Scientist: The target is a YqcC family protein from Parashewanella: MTQLIQQKLQLIEQMLKKHDLWSAQTPTTEQLSSTTPFAYDVMPFEQWLQFIFIPKIQFLIDSEQALPSSMSISPMAEHVWGQQAQLEPLIELLKATDTLFND

The starting binder is a nanobody, numbered sequentially along its chain: EVQLVESGGGLVQPGGSLRLSCAASGRTSSIYAMGWFRQAPGKGRELVASIERSNGRTYYPDSVEGRFTISRDNAKRMVYLQMNSLRAEDTAVYYCAAKESEDEFKLDLYWGQGTQVTVSS

Structure prediction before any mutation:
């Protein structure tokens, strides 16, 4: 389980980089600490993946803490990227990631 | 289950204003937050305003801040988007959305059917 999740995080990073969605600019401390109700109220969804999702899941793995027991991040990816055929593999990767957490 | 129905879209000249409405029905007491998204042709959906139920706190991206205002009337189960100083780039279908869960990793939302806003010179 943990090894499979870590592999998914690495693939997500690779896909974001491949499609020029990986940012060199770190969000502000205020954006990183935001408790906004939707994932990307204060940053683009790809930056939420890069700076919020991946680091939090990796931290839970590294600290041997419980992982989320349910996950549904791919519906947002479909809304944000569904009109861009070249990003379909990234959407499918996020669907597989959701499934891995929910199984 | 939550159902959302938008209204108030239309054709407006640049610099004009529109007020969108979103009627919520069903299990509206379980809603954590509401928001407005927009989708221009060939693009993905973009959040333009959100409001938290418990504290009424609002959030806006830079592209609309100062021009758009989200508000809520709990007695009528309504959420509104006041759009001022409209620009051609604001042309899109506008969707009302609701989130039941505070869980940051659960991003499946309830959506309305959308209402068209066209800003044309």
């Amino acid at each position: 389980m943990t090894q499979l999740i870590q592999q998914k995080l690495q693939l997500i990073e690779q896909m974001l980089k491949k499609h020029d969605l990986w940012s060199a600019q770190t969000p502000t401390t205020e954006q990183l600490s935001s408790t906004t109700p939707f994932a990307y109220d204060v940053m683009p969804f790809e930056q939420w993946l890069q700076f919020i999702f991946i680091p939090k899941i990796q931290f839970l793995i590294d600290s041997e803490q419980a992982l989320p027991s349910s996950m549904s991040i791919s519906p947002m990816a479909e809304h944000v990227w569904g009109q861009q055929a070249q990003l379909e593999p990234l959407i499918e990767l996020l669907k597989a990631t959701d499934t891995l957490f929910n199984d | 289950e939550v159902q959302l129905v938008e209204s108030g879209g239309g054709l407006v000249q640049p610099g004009g204003s529109l007020r969108l409405s979103c009627a919520a029905s069903g299990r509206t007491s379980s809603i954590y937050a509401m928001g407005w998204f927009r989708q221009a042709p060939g693009k993905g959906r973009e959040l333009v305003a959100s409001i938290e139920r418990s504290n009424g706190r609002t959030y806006y991206p830079d592209s609309v801040e100062g021009r758009f205002t989200i508000s809520r009337d709990n007695a009528k189960r309504m959420v509104y988007l006041q759009m001022n100083s409209l620009r051609a780039e604001d042309t899109a279908v506008y969707y009302c959305a609701a989130k039941e869960s505070e869980d940051e990793f659960k991003l499946d939302l309830y959506w309305g059917q959308g209402t068209q806003v066209t800003v044309s010179s």

How does it sit?

Colleague: Its CDRs and framework surround a target loop carrying P37, F38 and D41. From CDR3, F105 and L107 reach a hydrophobic surface around target W48, while their backbones hydrogen-bond with target S72. These structures and all binding effects are computed, not measured.

Scientist: Binder G35 in CDR1 grazes target F38, and L107 lies against target A39, F45, W48, I73 and M76. How does G35L+L107S alter recognition?

Colleague: Predicted recognition worsens sharply, and no reliable pose emerges. Serine may leave the hydrophobic surface uncovered, or leucine may crowd position 35; this candidate cannot separate them.

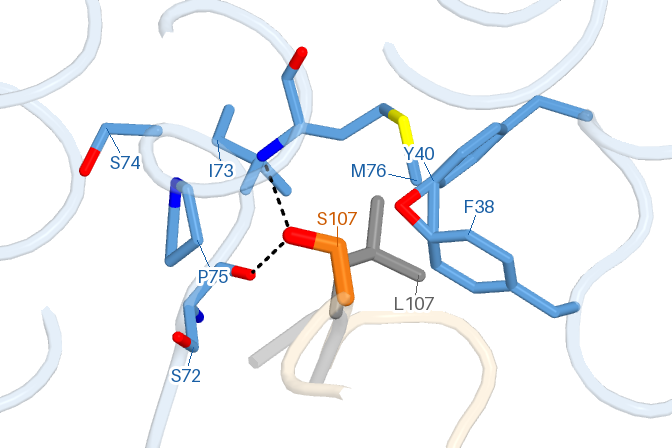
L107S, with the old side chain gray, the new one orange, and target residues including F38, I73 and M76 blue. Only one of the repeated predictions is pictured each time, with dashes for its possible hydrogen bonds; a bond that most other predictions lack is treated as absent in the text.

Scientist: Does L107I alone, at that same surface, strengthen or weaken the complex?

Colleague: It is predicted to weaken it greatly, leaving the pose uncertain. Isoleucine is just as large and hydrophobic but branches nearer the backbone, so shape probably matters.

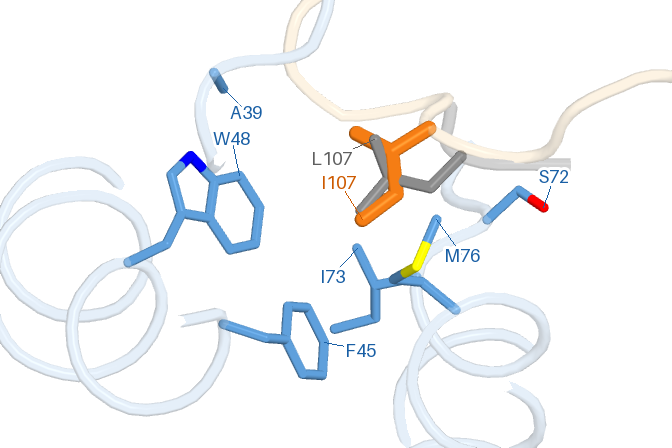
L107I among target F45, W48, I73 and M76.

Scientist: Would G35A, beside target F38, be expected to bind less well than the parent?

Colleague: No, comparable binding is predicted, and the parent stays. The methyl rests on F38, but binder F37 and R45 lose contacts with target Y40, perhaps cancelling the gain.

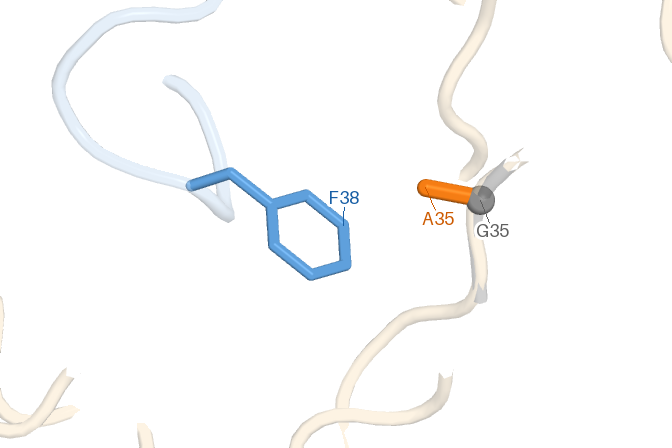
G35A beside target F38.

Scientist: How does L107V, shortening the leucine against target W48 and M76, alter recognition?

Colleague: Modelled recognition is far worse, with no dependable pose. Valine branches early like isoleucine and presumably cannot reproduce leucine's fit.

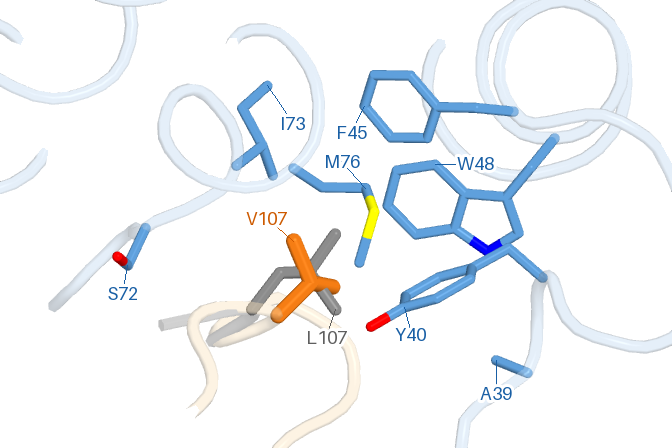
L107V with target A39, W48, I73 and M76.

Scientist: Binder Y32 rests on target P37, while D108 hydrogen-bonds to target S72 and touches P75. Does Y32V+D108L strengthen or weaken the complex?

Colleague: It weakens it greatly in the prediction, and the placement is unclear. Valine offers less surface and leucine's side chain cannot hydrogen-bond, so either could be responsible.

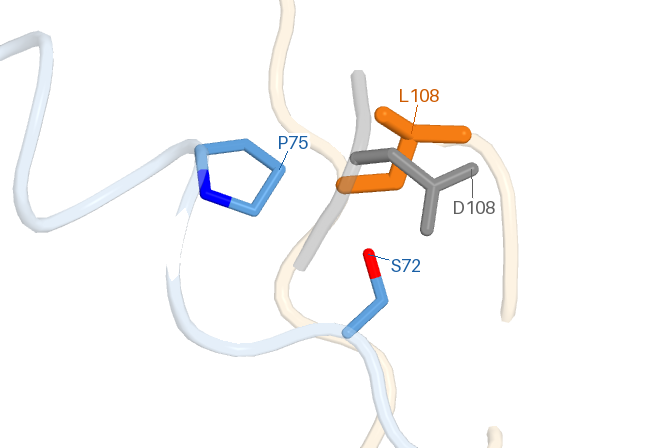
D108L near target S72 and P75.

Scientist: K106 in CDR3 only brushes target S70 and S72. Is K106F predicted to bind less well?

Colleague: Yes, much weaker binding is expected, without a trustworthy pose. Lysine's sparse contacts do not explain so large a loss.

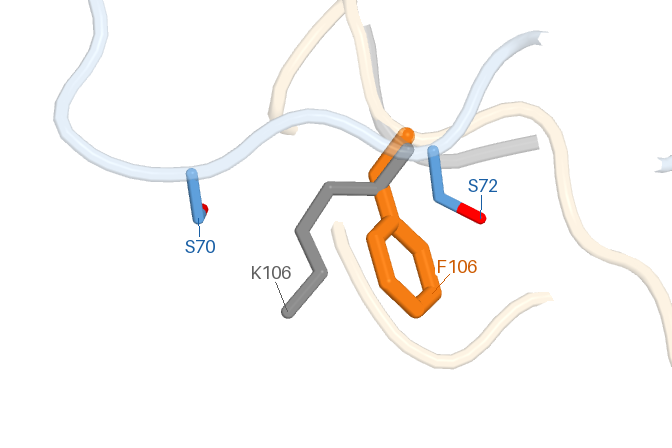
K106F beside target S70 and S72.

Scientist: Y59 in CDR2 leans on target T36 and P37. How does Y59I alter recognition?

Colleague: Predicted recognition improves, and this becomes the parent. Isoleucine meets target D41 and V42 instead. Binder R57 gains hydrogen bonds to target S34 and the T35 backbone, and binder K99 to the P37 backbone. The smaller side chain may let the target loop settle closer.

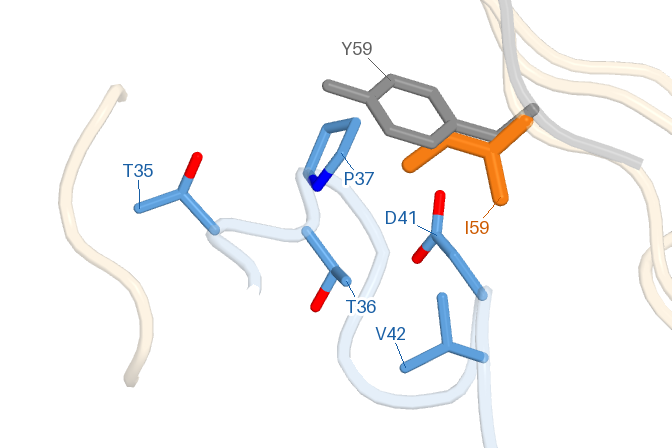
Y59I with target T36, P37, D41 and V42.

Scientist: In this parent, L109 of CDR3 contacts target F38 and M76. Does L109A strengthen or weaken the complex?

Colleague: It greatly weakens the modelled complex. Alanine hardly reaches F38, and binder F37 and R45 let go of target Y40. Binder A97 and L107 gain some packing, apparently too little to replace leucine's bridge between the target's loop and helix.

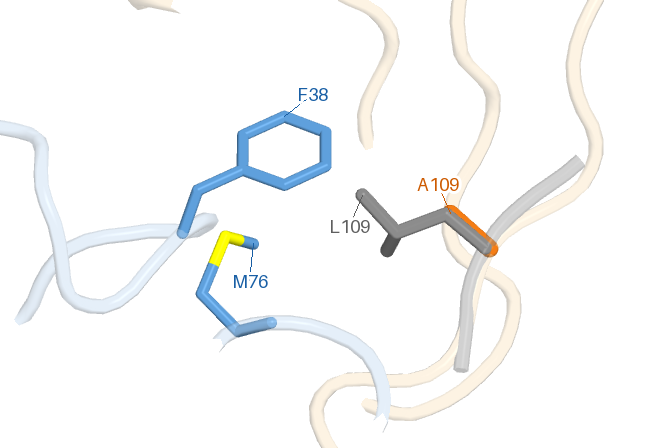
L109A with target F38 and M76.

Scientist: Would K106G, removing the side chain that skims target S70 and S72, be expected to bind less well?

Colleague: Yes, far weaker binding is predicted, and the pose is unresolved. Glycine might loosen the backbone between binder F105 and L107, though that would not explain the phenylalanine result.

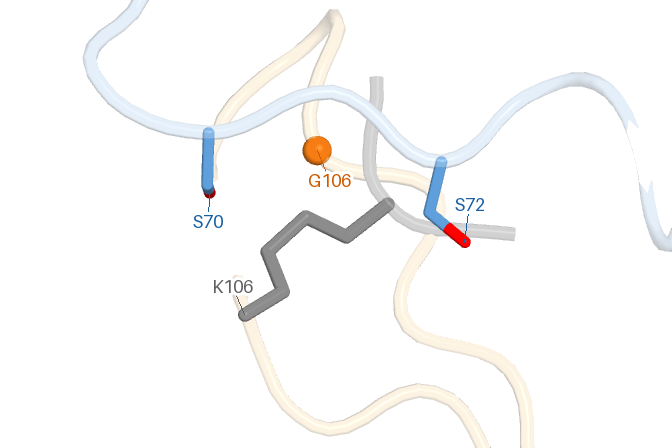
K106G near target S70 and S72.

Scientist: Binder E104 forms a salt bridge with target K56, and D108 hydrogen-bonds to target S72. How does E104D+D108S alter recognition?

Colleague: Computed recognition deteriorates badly, with no convincing pose. Aspartate keeps the charge but may fall short of K56, and serine may miss S72. Neither change is isolated.

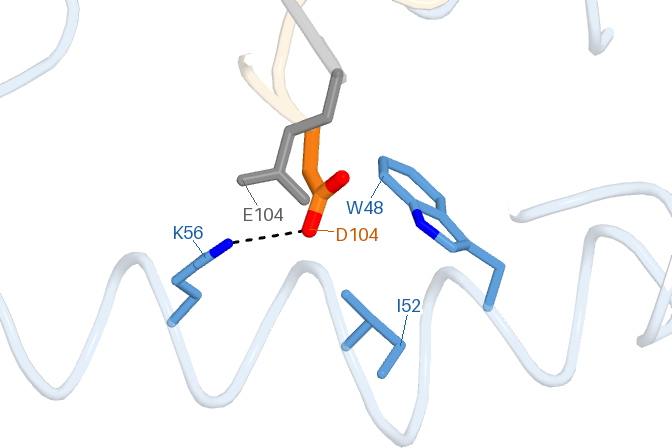
E104D with target W48, I52 and K56.

Scientist: Binder A33 sits against target P37 and F38, while K106 has only its glancing contacts. Does A33F+K106L strengthen or weaken the complex?

Colleague: It is predicted to weaken it. F33 keeps alanine's partners and L106 meets target S70 and M71, but binder L107 loses a hydrogen bond to target S72. Either change might disturb how CDR3 sits, despite the added packing.

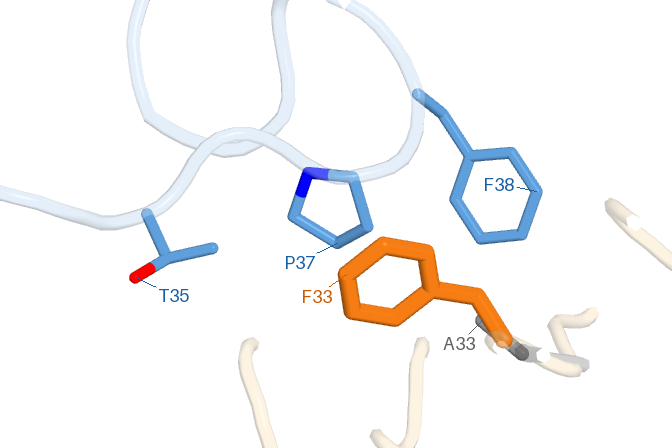
A33F beside target T35, P37 and F38.

Scientist: Would weaker binding be expected from L107R, replacing the leucine against target A39, W48, I73 and M76?

Colleague: Yes, much weaker binding is predicted. Arginine keeps much of that packing and forms a salt bridge with target D41, but binder R45 loses its hydrogen bonds to target Y40 and H79. Accommodating a long, charged side chain probably costs more than the bridge returns.

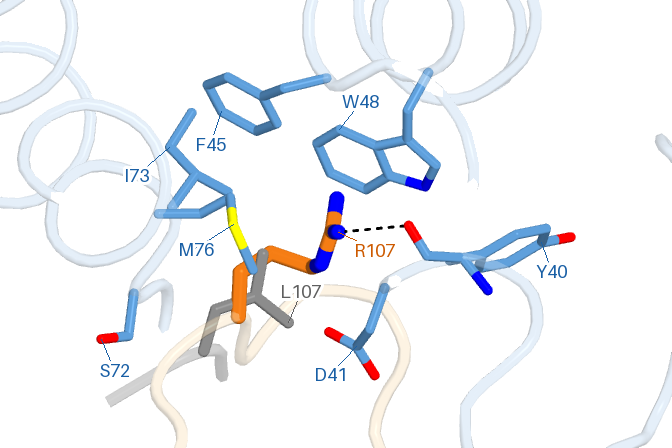
L107R among target Y40, D41, W48 and M76.

Scientist: How does G35P, at the glycine just touching target F38, alter recognition?

Colleague: Recognition worsens in the prediction. Proline makes no lasting target contact, binder A33 loses target P37, and binder F37 loses target F38. It may distort the strand carrying those binder residues.

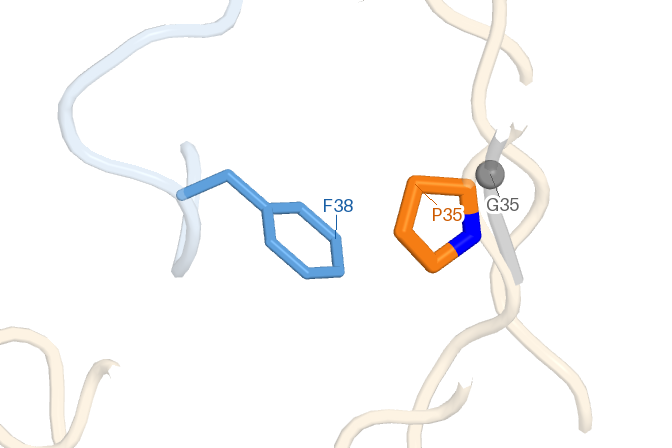
G35P with target F38.

Scientist: E52 in CDR2 now scarcely reaches target P37. Does E52L strengthen or weaken the complex?

Colleague: It strengthens the predicted complex and joins Y59I in the parent. Binder L52 and I59 both press against P37, although binder R57 loses its hydrogen bonds to target S34 and T35. A nonpolar side chain likely suits the proline ring better than a charged one.

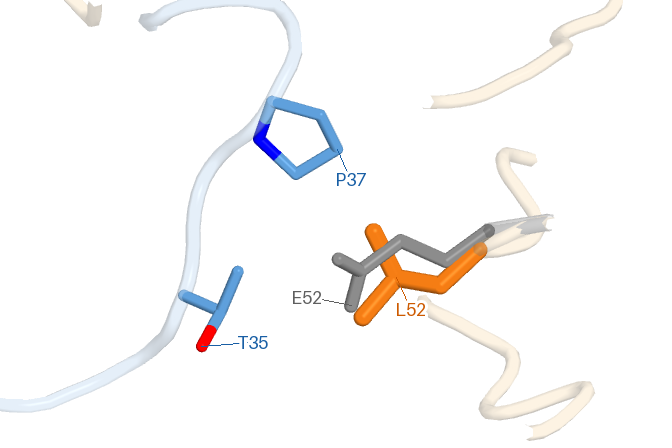
E52L near target T35 and P37.

Scientist: Is L52K, exchanging that leucine on target P37 for lysine, predicted to bind less well?

Colleague: Yes, weaker binding is expected. Lysine only skims target T35 and P37, and P37 loses its packing with binder I59 and its hydrogen bond with binder K99. With either charge faring worse than leucine, hydrophobic contact seems to be what counts.

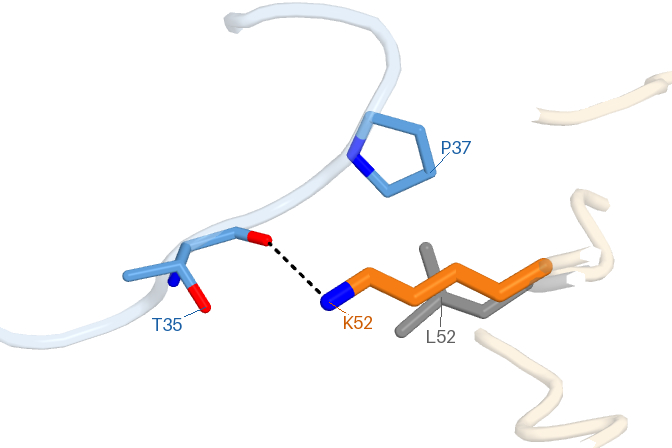
L52K near target T35 and P37.

Scientist: Binder I59 now lies against target P37 and D41. How does the reversal I59Y alter recognition?

Colleague: Modelled recognition worsens. Tyrosine returns to target T36 and P37 and gives up D41, suggesting that isoleucine fits better whether binder position 52 holds glutamate or leucine.

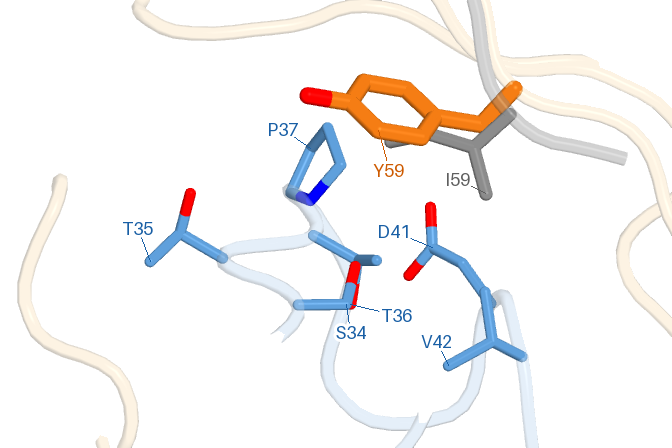
I59Y with target T36, P37 and D41.

Scientist: Does G35D, putting an acid in place of the glycine grazing target F38, strengthen or weaken the complex?

Colleague: It is predicted to weaken it severely, and no pose is credible. Aspartate would probably bury a charge beside the aromatic ring, where there may be room for little more than alanine.

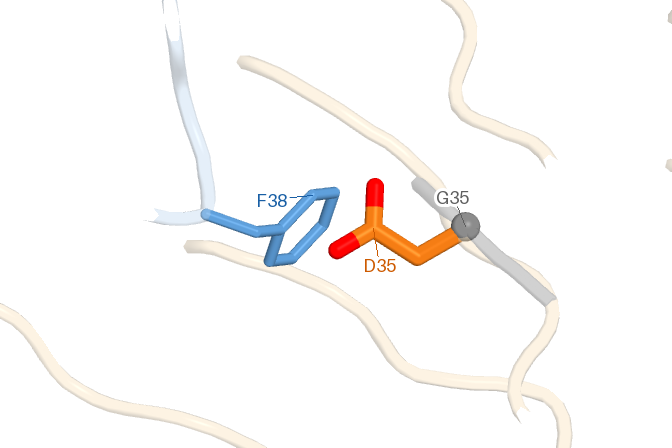
G35D, with the variant laid onto the earlier design's pose, beside target F38.

Scientist: I59Y+L107P replaces both the isoleucine on target P37 and D41 and the leucine bonded through its backbone to target S72. Would weaker binding be expected?

Colleague: Yes, far weaker binding is predicted, with no settled pose. I59Y alone costs less, which implicates proline. It lacks both leucine's reach and the amide hydrogen for backbone bonding.

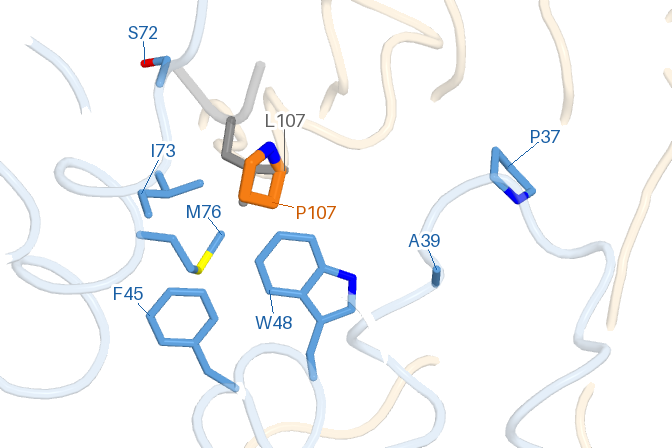
L107P among target W48, S72, I73 and M76.

Scientist: Binder M34 has marginal contact with target F38, and N55 in CDR2 has no persistent partner. How does M34V+N55D alter recognition?

Colleague: Predicted recognition improves, and both changes are kept. V34 remains marginal and D55 still has no lasting target partner, yet binder R57 regains a hydrogen bond to target T35 and L107 adds contact with F38. The effect may be indirect, through loop positioning, and neither change can be credited alone.

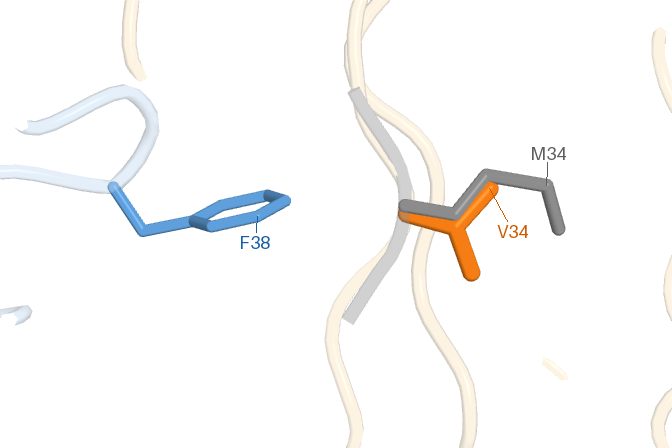
M34V near target F38.

Scientist: Which design is best overall?

Colleague: The one carrying M34V+E52L+N55D+Y59I. It has a confidently modelled interface and is predicted to bind far better than the start: EVQLVESGGGLVQPGGSLRLSCAASGRTSSIYAVGWFRQAPGKGRELVASILRSDGRTIYPDSVEGRFTISRDNAKRMVYLQMNSLRAEDTAVYYCAAKESEDEFKLDLYWGQGTQVTVSS

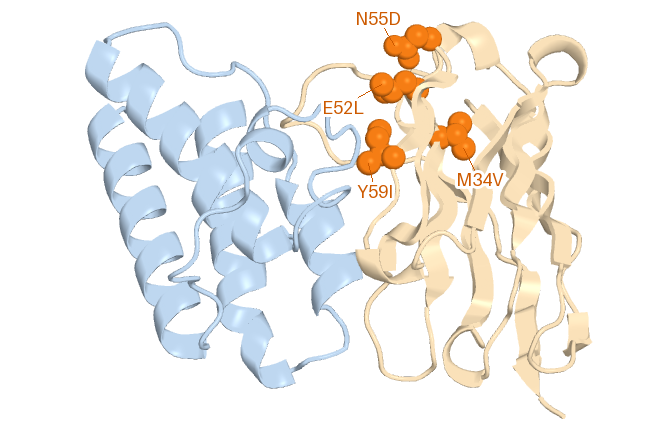
The final complex, with the target pale blue, the binder pale orange, and side chains that differ from the start as orange spheres.

Scientist: What does this target want from a binder?

Colleague: The predictions favor a CDR3 that pairs its backbone with target S72 and covers the hydrophobic surface around W48, I73 and M76. That means leucine at binder position 107, where even isoleucine fares badly, and a side chain with leucine's reach at 109. Binder F105 packs extensively, though no candidate changes it. E104 and D108 are worth retaining for their bonds to target K56 and S72, on the evidence of paired changes, and so is K106, despite its light contacts.

Around target P37 and F38, they favor aliphatic side chains at binder positions 52 and 59, glycine or alanine at 35, and V34 together with D55. They also favor preserving the framework's contacts with target Y40 and H79. Avoid charge at binder positions 52 and 107, aspartate at 35, proline at 35 or 107, and tyrosine at 59.